The target is gluconate 2-dehydrogenase subunit 3 from Leeuwenhoekiella, or possibly one domain of that protein.

Target sequence: MIRVFGMVLLLMLTSCLTRDERISEFQEKLGLEKAQVLNDMVDHFENRLQVLYPKLELKDAYLQLLEDLEHQALDNTEMQFQWPEALLLKDINSGLQDDFYMQKFNSKTLNQEGVFFKAMRSQSYYDELIAEYFWVLEQTGRITPSQFASGMLRFDFDPNNFFHKRILVFQFSP

The site is mostly helical, with hydrophobic residues such as Y133, W135, V136, F148 and F155 lying among the charged E128, E132 and R154 and the polar Q139, T140 and Q147. A loop contributes I143. The binder is a nanobody of 114 residues.

Starting design: QVQLQESGGGLVQAGGSLRLSCAASGSISNFEYMGWYRQAPGKQREFVAISMKFFIIEAGSVKGRFTISRDNAKNTVYLQMNSLEPEDTAVYYCNVRRRGKDYWGQGTQVTVSA

Folding the sequences together gives this model.
Amino acid sequence: MIRVFGMVLLLMLTSCLTRDERISEFQEKLGLEKAQVLNDMVDHFENRLQVLYPKLELKDAYLQLLEDLEHQALDNTEMQFQWPEALLLKDINSGLQDDFYMQKFNSKTLNQEGVFFKAMRSQSYYDELIAEYFWVLEQTGRITPSQFASGMLRFDFDPNNFFHKRILVFQFSP
Amino acid sequence: QVQLQESGGGLVQAGGSLRLSCAASGSISNFEYMGWYRQAPGKQREFVAISMKFFIIEAGSVKGRFTISRDNAKNTVYLQMNSLEPEDTAVYYCNVRRRGKDYWGQGTQVTVSA
Repeated sequence: MIRVFGMVLLLMLTSCLTRDERISEFQEKLGLEKAQVLNDMVDHFENRLQVLYPKLELKDAYLQLLEDLEHQALDNTEMQFQWPEALLLKDINSGLQDDFYMQKFNSKTLNQEGVFFKAMRSQSYYDELIAEYFWVLEQTGRITPSQFASGMLRFDFDPNNFFHKRILVFQFSP
Repeated sequence: QVQLQESGGGLVQAGGSLRLSCAASGSISNFEYMGWYRQAPGKQREFVAISMKFFIIEAGSVKGRFTISRDNAKNTVYLQMNSLEPEDTAVYYCNVRRRGKDYWGQGTQVTVSA
């Protein structure tokens, strides 16, 4: 097999970033306030996972969530993740909500030109799940919870991945 | 270069079923995705179903009625179309992506009579 990654390193110093540099680049593109709100949303999401699956370690709770979503074993209340009002206000006031969605004909549609999508897509070179998930969203406008779970499980989702956690939070965002 | 041949279209009564096939030529197991789009007269081409490496998505307008599947050994993607409605009348196009390039079939006509 040819050493393709050696050629990538030669081509682009700016495109061959470490994990920490990728996270820093993402947070800079998104904006520090929005990045902090998104971090808070991940923290809340993980707290809700511990409530749903109190006997599982966090990594196993993420995987159990995906299994339950694939089999449609969660009701609408459980899939809403009980976002606190204070956090919803931060989402709105920071402008992060507007980066996720725009109001169109009395419904929310994806804001494909929003800073969140641009920041996530900037990581597509490094991460096949990011590339595929956001491309599919661009084509379809929507992925159902069961379709989402099936795709994440086929990828062998990494519960410790900074970006994969943010895909989940976005998928279930208010 | 990838060439695509759709088949399985035709005339069907409302409530009926059709199965579309799209056979690919050339090198094939490395497709980034395979999918179906459709175009009704006077309308823009619209997404119907996509089968990617991880995600399999049917459009909301056809969810529960249409199912995409693929057979990598035969280099063929399928669209099972059930409970057809006159609004499903369109030319259906197979689409694949390989090495960053999109390839399109010539299309197959599906006509659903009332």

Numbering is sequential along each chain and follows no antibody scheme. The starting design meets the site mainly through CDR2, along with Y33 in CDR1 and a few framework residues. All structures and binding effects described here are model predictions, and experiments might show otherwise.

## Candidate 1: F54H/I57P

With F54H/I57P in CDR2, predicted affinity decreases relative to the starting design. The binder's F54 lies against target E128, E132, G151, R154 and F155. Histidine adds a hydrogen bond to E132 but loses E128, G151 and the backbone hydrogen bond to R154. P57 keeps isoleucine's contacts with V136 and T140 but no longer reaches I143 or Q147. These losses may outweigh the gains, which include a hydrogen bond from binder Y37 to target Q139, though neither change can be blamed individually.

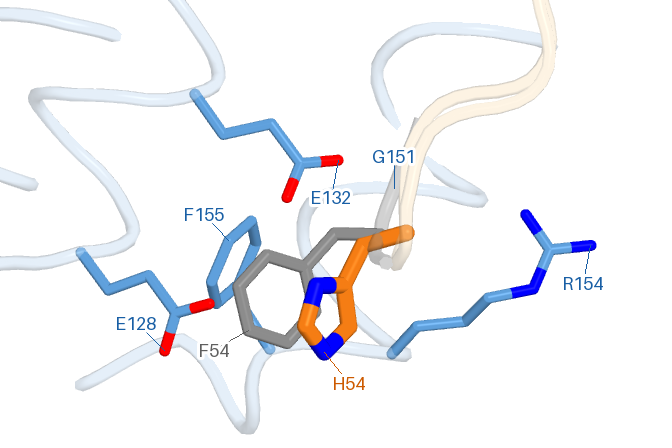
F54H is shown with target E128, E132, G151, R154 and F155; in the close-ups the old side chain is gray, the new one orange and the target's residues blue. Throughout, dashed lines are the polar contacts of just the one model drawn; some don't hold up in repeat predictions, and the text doesn't count them.

## Candidate 2: M52G

M52G increases predicted affinity over the starting design. This CDR2 methionine rests against target E132, W135 and V136, whereas glycine only grazes E132. The neighbouring binder residue K53, however, gains a backbone hydrogen bond to E132. Removing the side chain may give the loop the room or flexibility to settle against the helix. M52G is carried forward.

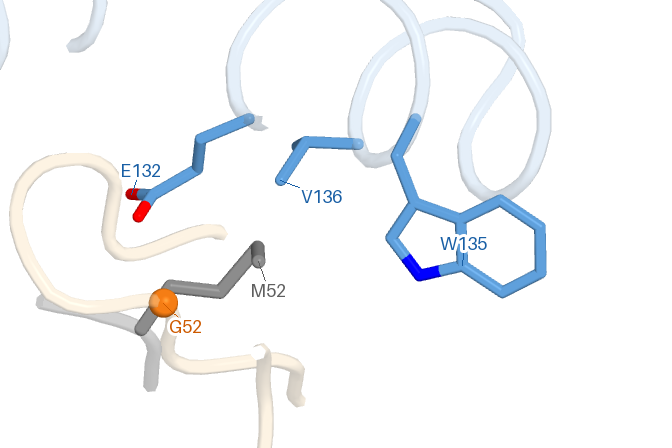
M52G is shown with target E132, W135 and V136.

## Candidate 3: F55S

Predicted affinity decreases sharply when F55S is added to the best design so far. The binder's F55 nestles among target L129, E132, Y133, V136, F148 and G151, with a backbone hydrogen bond to E132. The serine variant cannot be placed reliably on the target, so its contacts are unknown. A small polar side chain probably leaves this largely hydrophobic pocket unfilled.

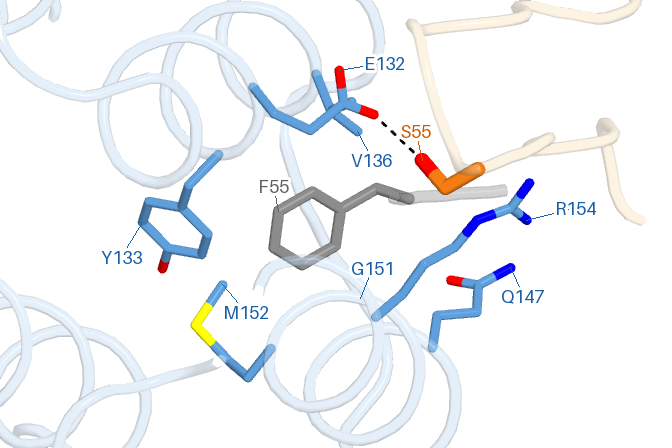
F55S is shown with target E132, Y133, V136, Q147, G151, M152 and R154.

## Candidate 4: I57L/D102P

The pair I57L/D102P decreases predicted affinity against the best design so far. L57 meets the same target residues as isoleucine: V136, T140, I143 and Q147. In CDR3, D102 brushes target W135, while proline makes no lasting contact. Leucine's different branching or proline's backbone constraint could be responsible, but the contacts do not settle the matter.

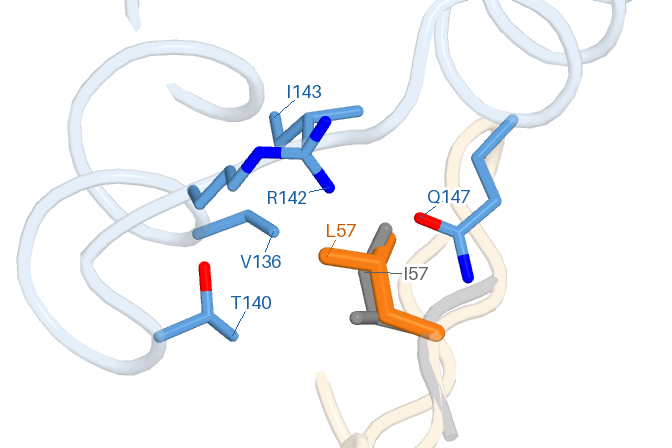
I57L is shown with target V136, T140, R142, I143 and Q147.

## Candidate 5: Y33F

Y33F leaves predicted affinity essentially unchanged from the best design so far. The CDR1 tyrosine lies against target W135, and phenylalanine keeps this contact while also meeting E132 and V136. The hydroxyl therefore appears dispensable, and the added contacts bring no evident benefit. Y33 is retained.

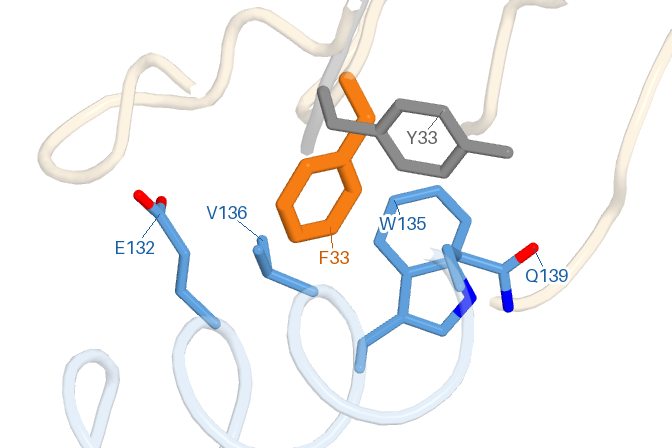
Y33F is shown with target E132, W135, V136 and Q139.

## Candidate 6: F55V/E58D

A large decrease in predicted affinity follows F55V/E58D, compared with the best design so far. No dependable binding arrangement emerges. Valine is hydrophobic but much smaller than the ring that spans the pocket around target Y133, V136 and F148, and aspartate shortens a CDR2 side chain that only skims Q147. The result with F55S makes loss of the ring a plausible cause, although E58D may contribute.

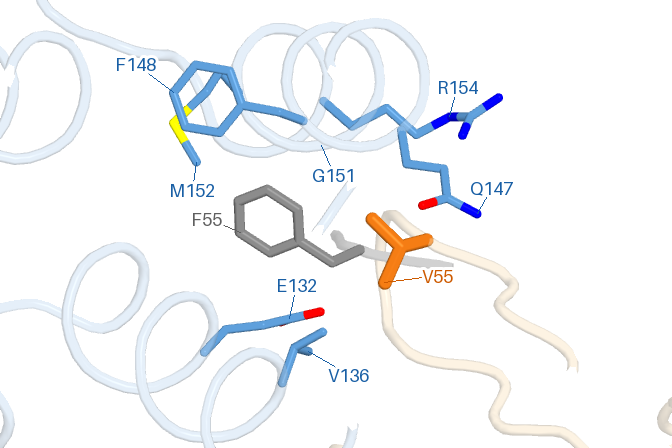
F55V is shown with target E132, V136, Q147, F148, G151, M152 and R154.

## Candidate 7: F54K/R97W

With F54K/R97W, predicted affinity increases over the best design so far. K54 keeps the backbone hydrogen bonds to target E132 and R154 and still lies against R154 and F155, but gives up the packing with E128, E132 and G151. In CDR3, R97 rests on target W135, which W97 touches only lightly. Meanwhile, the binder's F55 exchanges target L129 for I143 and F155.

Lysine's long aliphatic stem can pack against other side chains, and its charge may suit the nearby glutamates, although no new salt bridge appears. F55 may also sit better in its pocket. The benefit cannot be assigned to either change alone, and both are carried forward with M52G.

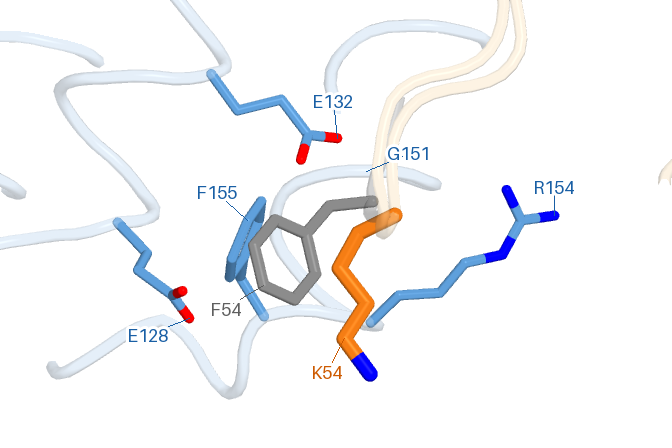
F54K is shown with target E128, E132, G151, R154 and F155.

## Candidate 8: S29F

S29F greatly decreases predicted affinity relative to the best design so far, now M52G/F54K/R97W. Neither serine nor phenylalanine at this CDR1 position contacts the target consistently, yet binder F55 loses target I143. The bulky ring might disturb the binder's loops, but the contacts do little to explain so large an effect.

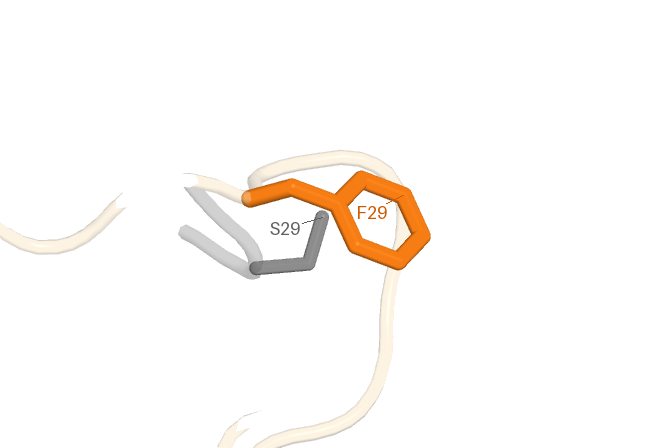
S29F is shown with no target residue near enough to be drawn.

## Candidate 9: I28S/E58Y

Against the best design so far, I28S/E58Y decreases predicted affinity substantially. Position 28 in CDR1 has no persistent target contact before or after, and Y58, like glutamate, only grazes target Q147. Binder F55 again loses I143. Removing a hydrophobic side chain from one loop and a charge from another could alter the binder's shape, but their effects cannot be separated.

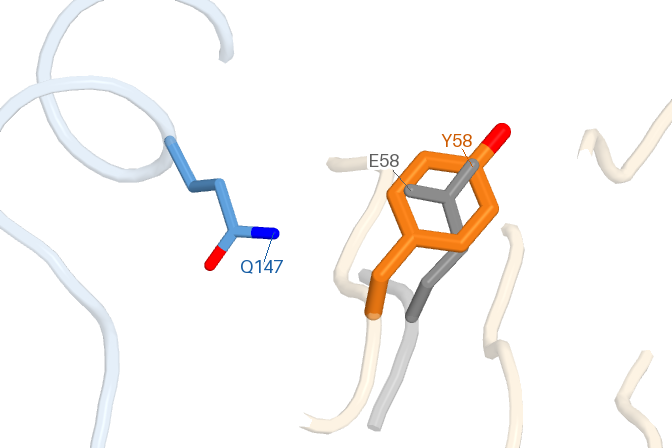
E58Y is shown with target Q147.

## Candidate 10: K53H

Predicted affinity decreases steeply from the best design so far with K53H. The CDR2 lysine forms a salt bridge with target E128 and a backbone hydrogen bond to E132, whereas the histidine variant has no trustworthy placement. Histidine is shorter and mostly uncharged at neutral pH, so it probably cannot sustain the salt bridge.

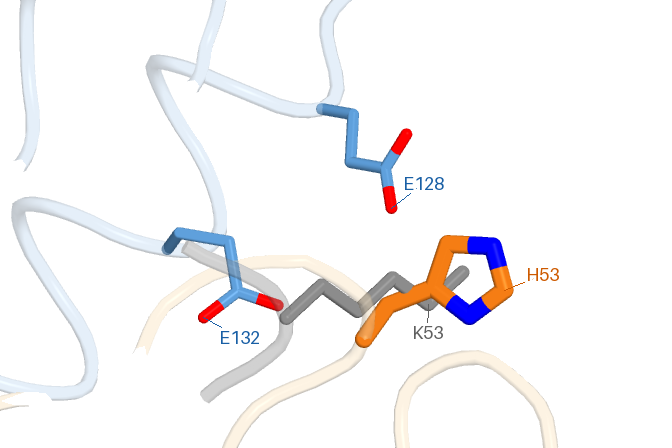
K53H is shown with target E128 and E132.

## Candidate 11: Y33S

Y33S brings a large decrease in predicted affinity from the best design so far. Here the binder's tyrosine lies against target E132 and W135, and serine keeps only W135. The losses spread, as binder I50 parts from V136 and T140 and binder F55 from V136. Since phenylalanine is tolerated at position 33, the ring seems to be what matters, perhaps because it also supports neighbouring side chains.

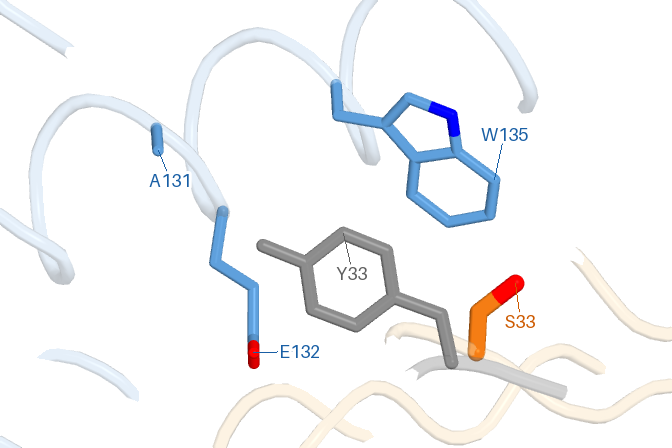
Y33S is shown with target A131, E132 and W135.

## Candidate 12: E58Q

When E58Q is applied to the best design so far, predicted affinity decreases. Glutamine forms a backbone hydrogen bond with target Q147, which glutamate only brushes, but binder F55 loses I143. The new bond may come at the expense of better packing, or the negative charge may be useful, though E58D retains that charge and also belongs to a candidate that fares poorly.

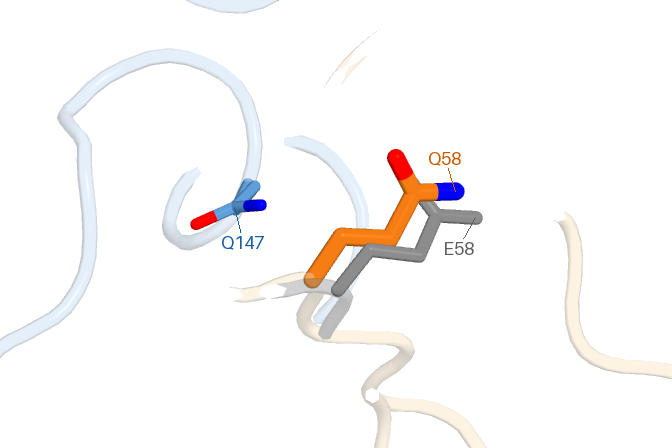
E58Q is shown with target Q147.

## Candidate 13: G52N

G52N decreases predicted affinity markedly against the best design so far. The binder's glycine makes only glancing contact with target E132 and W135, and with asparagine the position of the binder becomes uncertain. Together with the gain from removing methionine, this suggests that the loop fits best with no side chain here.

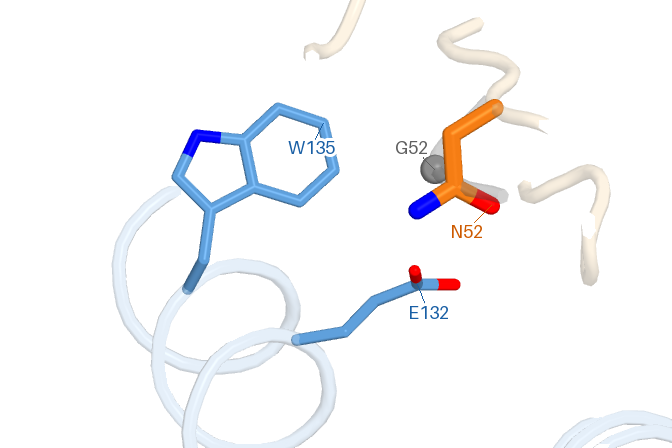
G52N, laid onto the earlier design's pose, is shown with target E132 and W135.

## Candidate 14: I28S/I57V

For I28S/I57V, predicted affinity decreases relative to the best design so far. Position 28 remains without steady target contact, and V57 preserves isoleucine's contacts with target V136, T140, I143 and Q147. Elsewhere, binder Y37 loses its hydrogen bond to Q139, and binder I50 loses V136 and T140. The smaller valine may loosen this part of the interface, but I28S could equally be involved.

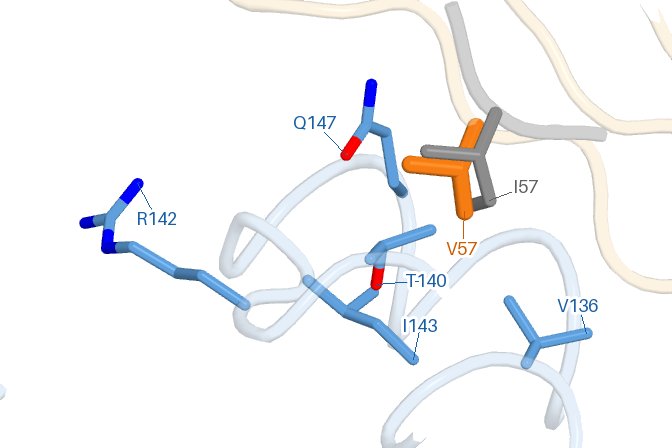
I57V is shown with target V136, T140, R142, I143 and Q147.

## Candidate 15: I56V

With I56V, predicted affinity decreases far below that of the best design so far. This CDR2 isoleucine makes only slight contact with target R154, yet the valine variant cannot be positioned with confidence. That contact hardly explains the result, and I56 may instead help to shape the loop between F55 and I57.

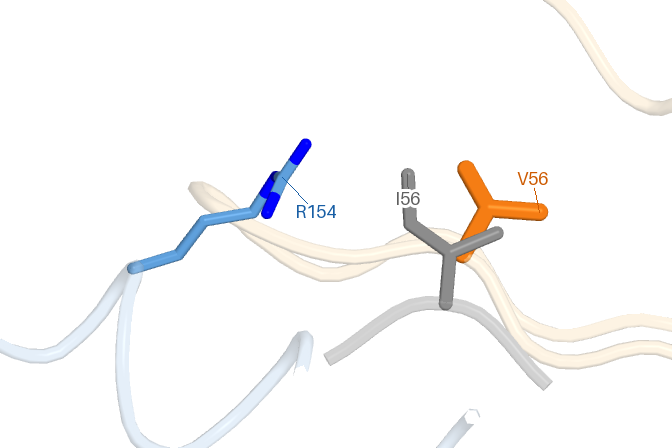
I56V is shown with target R154.

## What the target favors

The best design overall is candidate 7, carrying M52G/F54K/R97W. Its predicted affinity is greatly increased over the starting design, and its interface is modelled with confidence.

Final design: QVQLQESGGGLVQAGGSLRLSCAASGSISNFEYMGWYRQAPGKQREFVAISGKKFIIEAGSVKGRFTISRDNAKNTVYLQMNSLEPEDTAVYYCNVWRRGKDYWGQGTQVTVSA

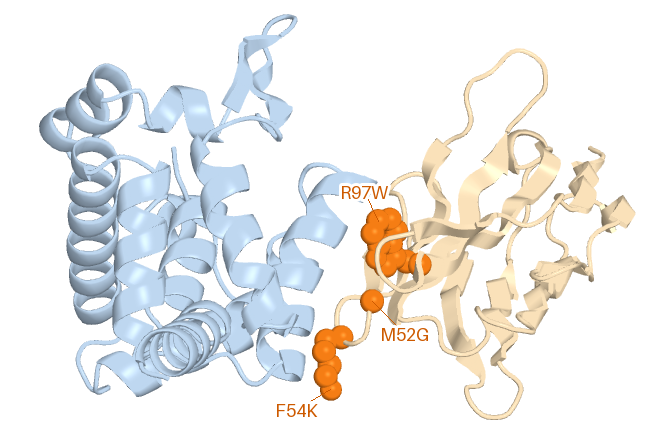
The final complex is shown with the target in pale blue, the binder in pale orange and the side chains that differ from the start as orange spheres.

The predictions favor an interface carried by CDR2. A large aromatic side chain at binder position 55 fills the pocket formed by target Y133, V136, I143, F148, G151, M152 and F155. A long, positively charged side chain at 53 pairs with E128, while glycine at 52 appears to let the loop make its backbone hydrogen bonds to E132. Lysine at 54, against R154 and F155, is favored in combination with W97.

Around this core, the predictions favor an aromatic ring at binder position 33 against target W135. I57 and the framework residues F47 and I50 provide hydrophobic packing around V136 and T140, and Y37 hydrogen bonds to Q139. Isoleucine remains the safest choice at 57, although its replacements appear only alongside other changes.

The predictions disfavor small side chains at 33 or 55, histidine at 53, and methionine or asparagine at 52. They also argue for keeping S29, I56 and E58, and less certainly I28, since even positions with little or no target contact can matter to predicted affinity.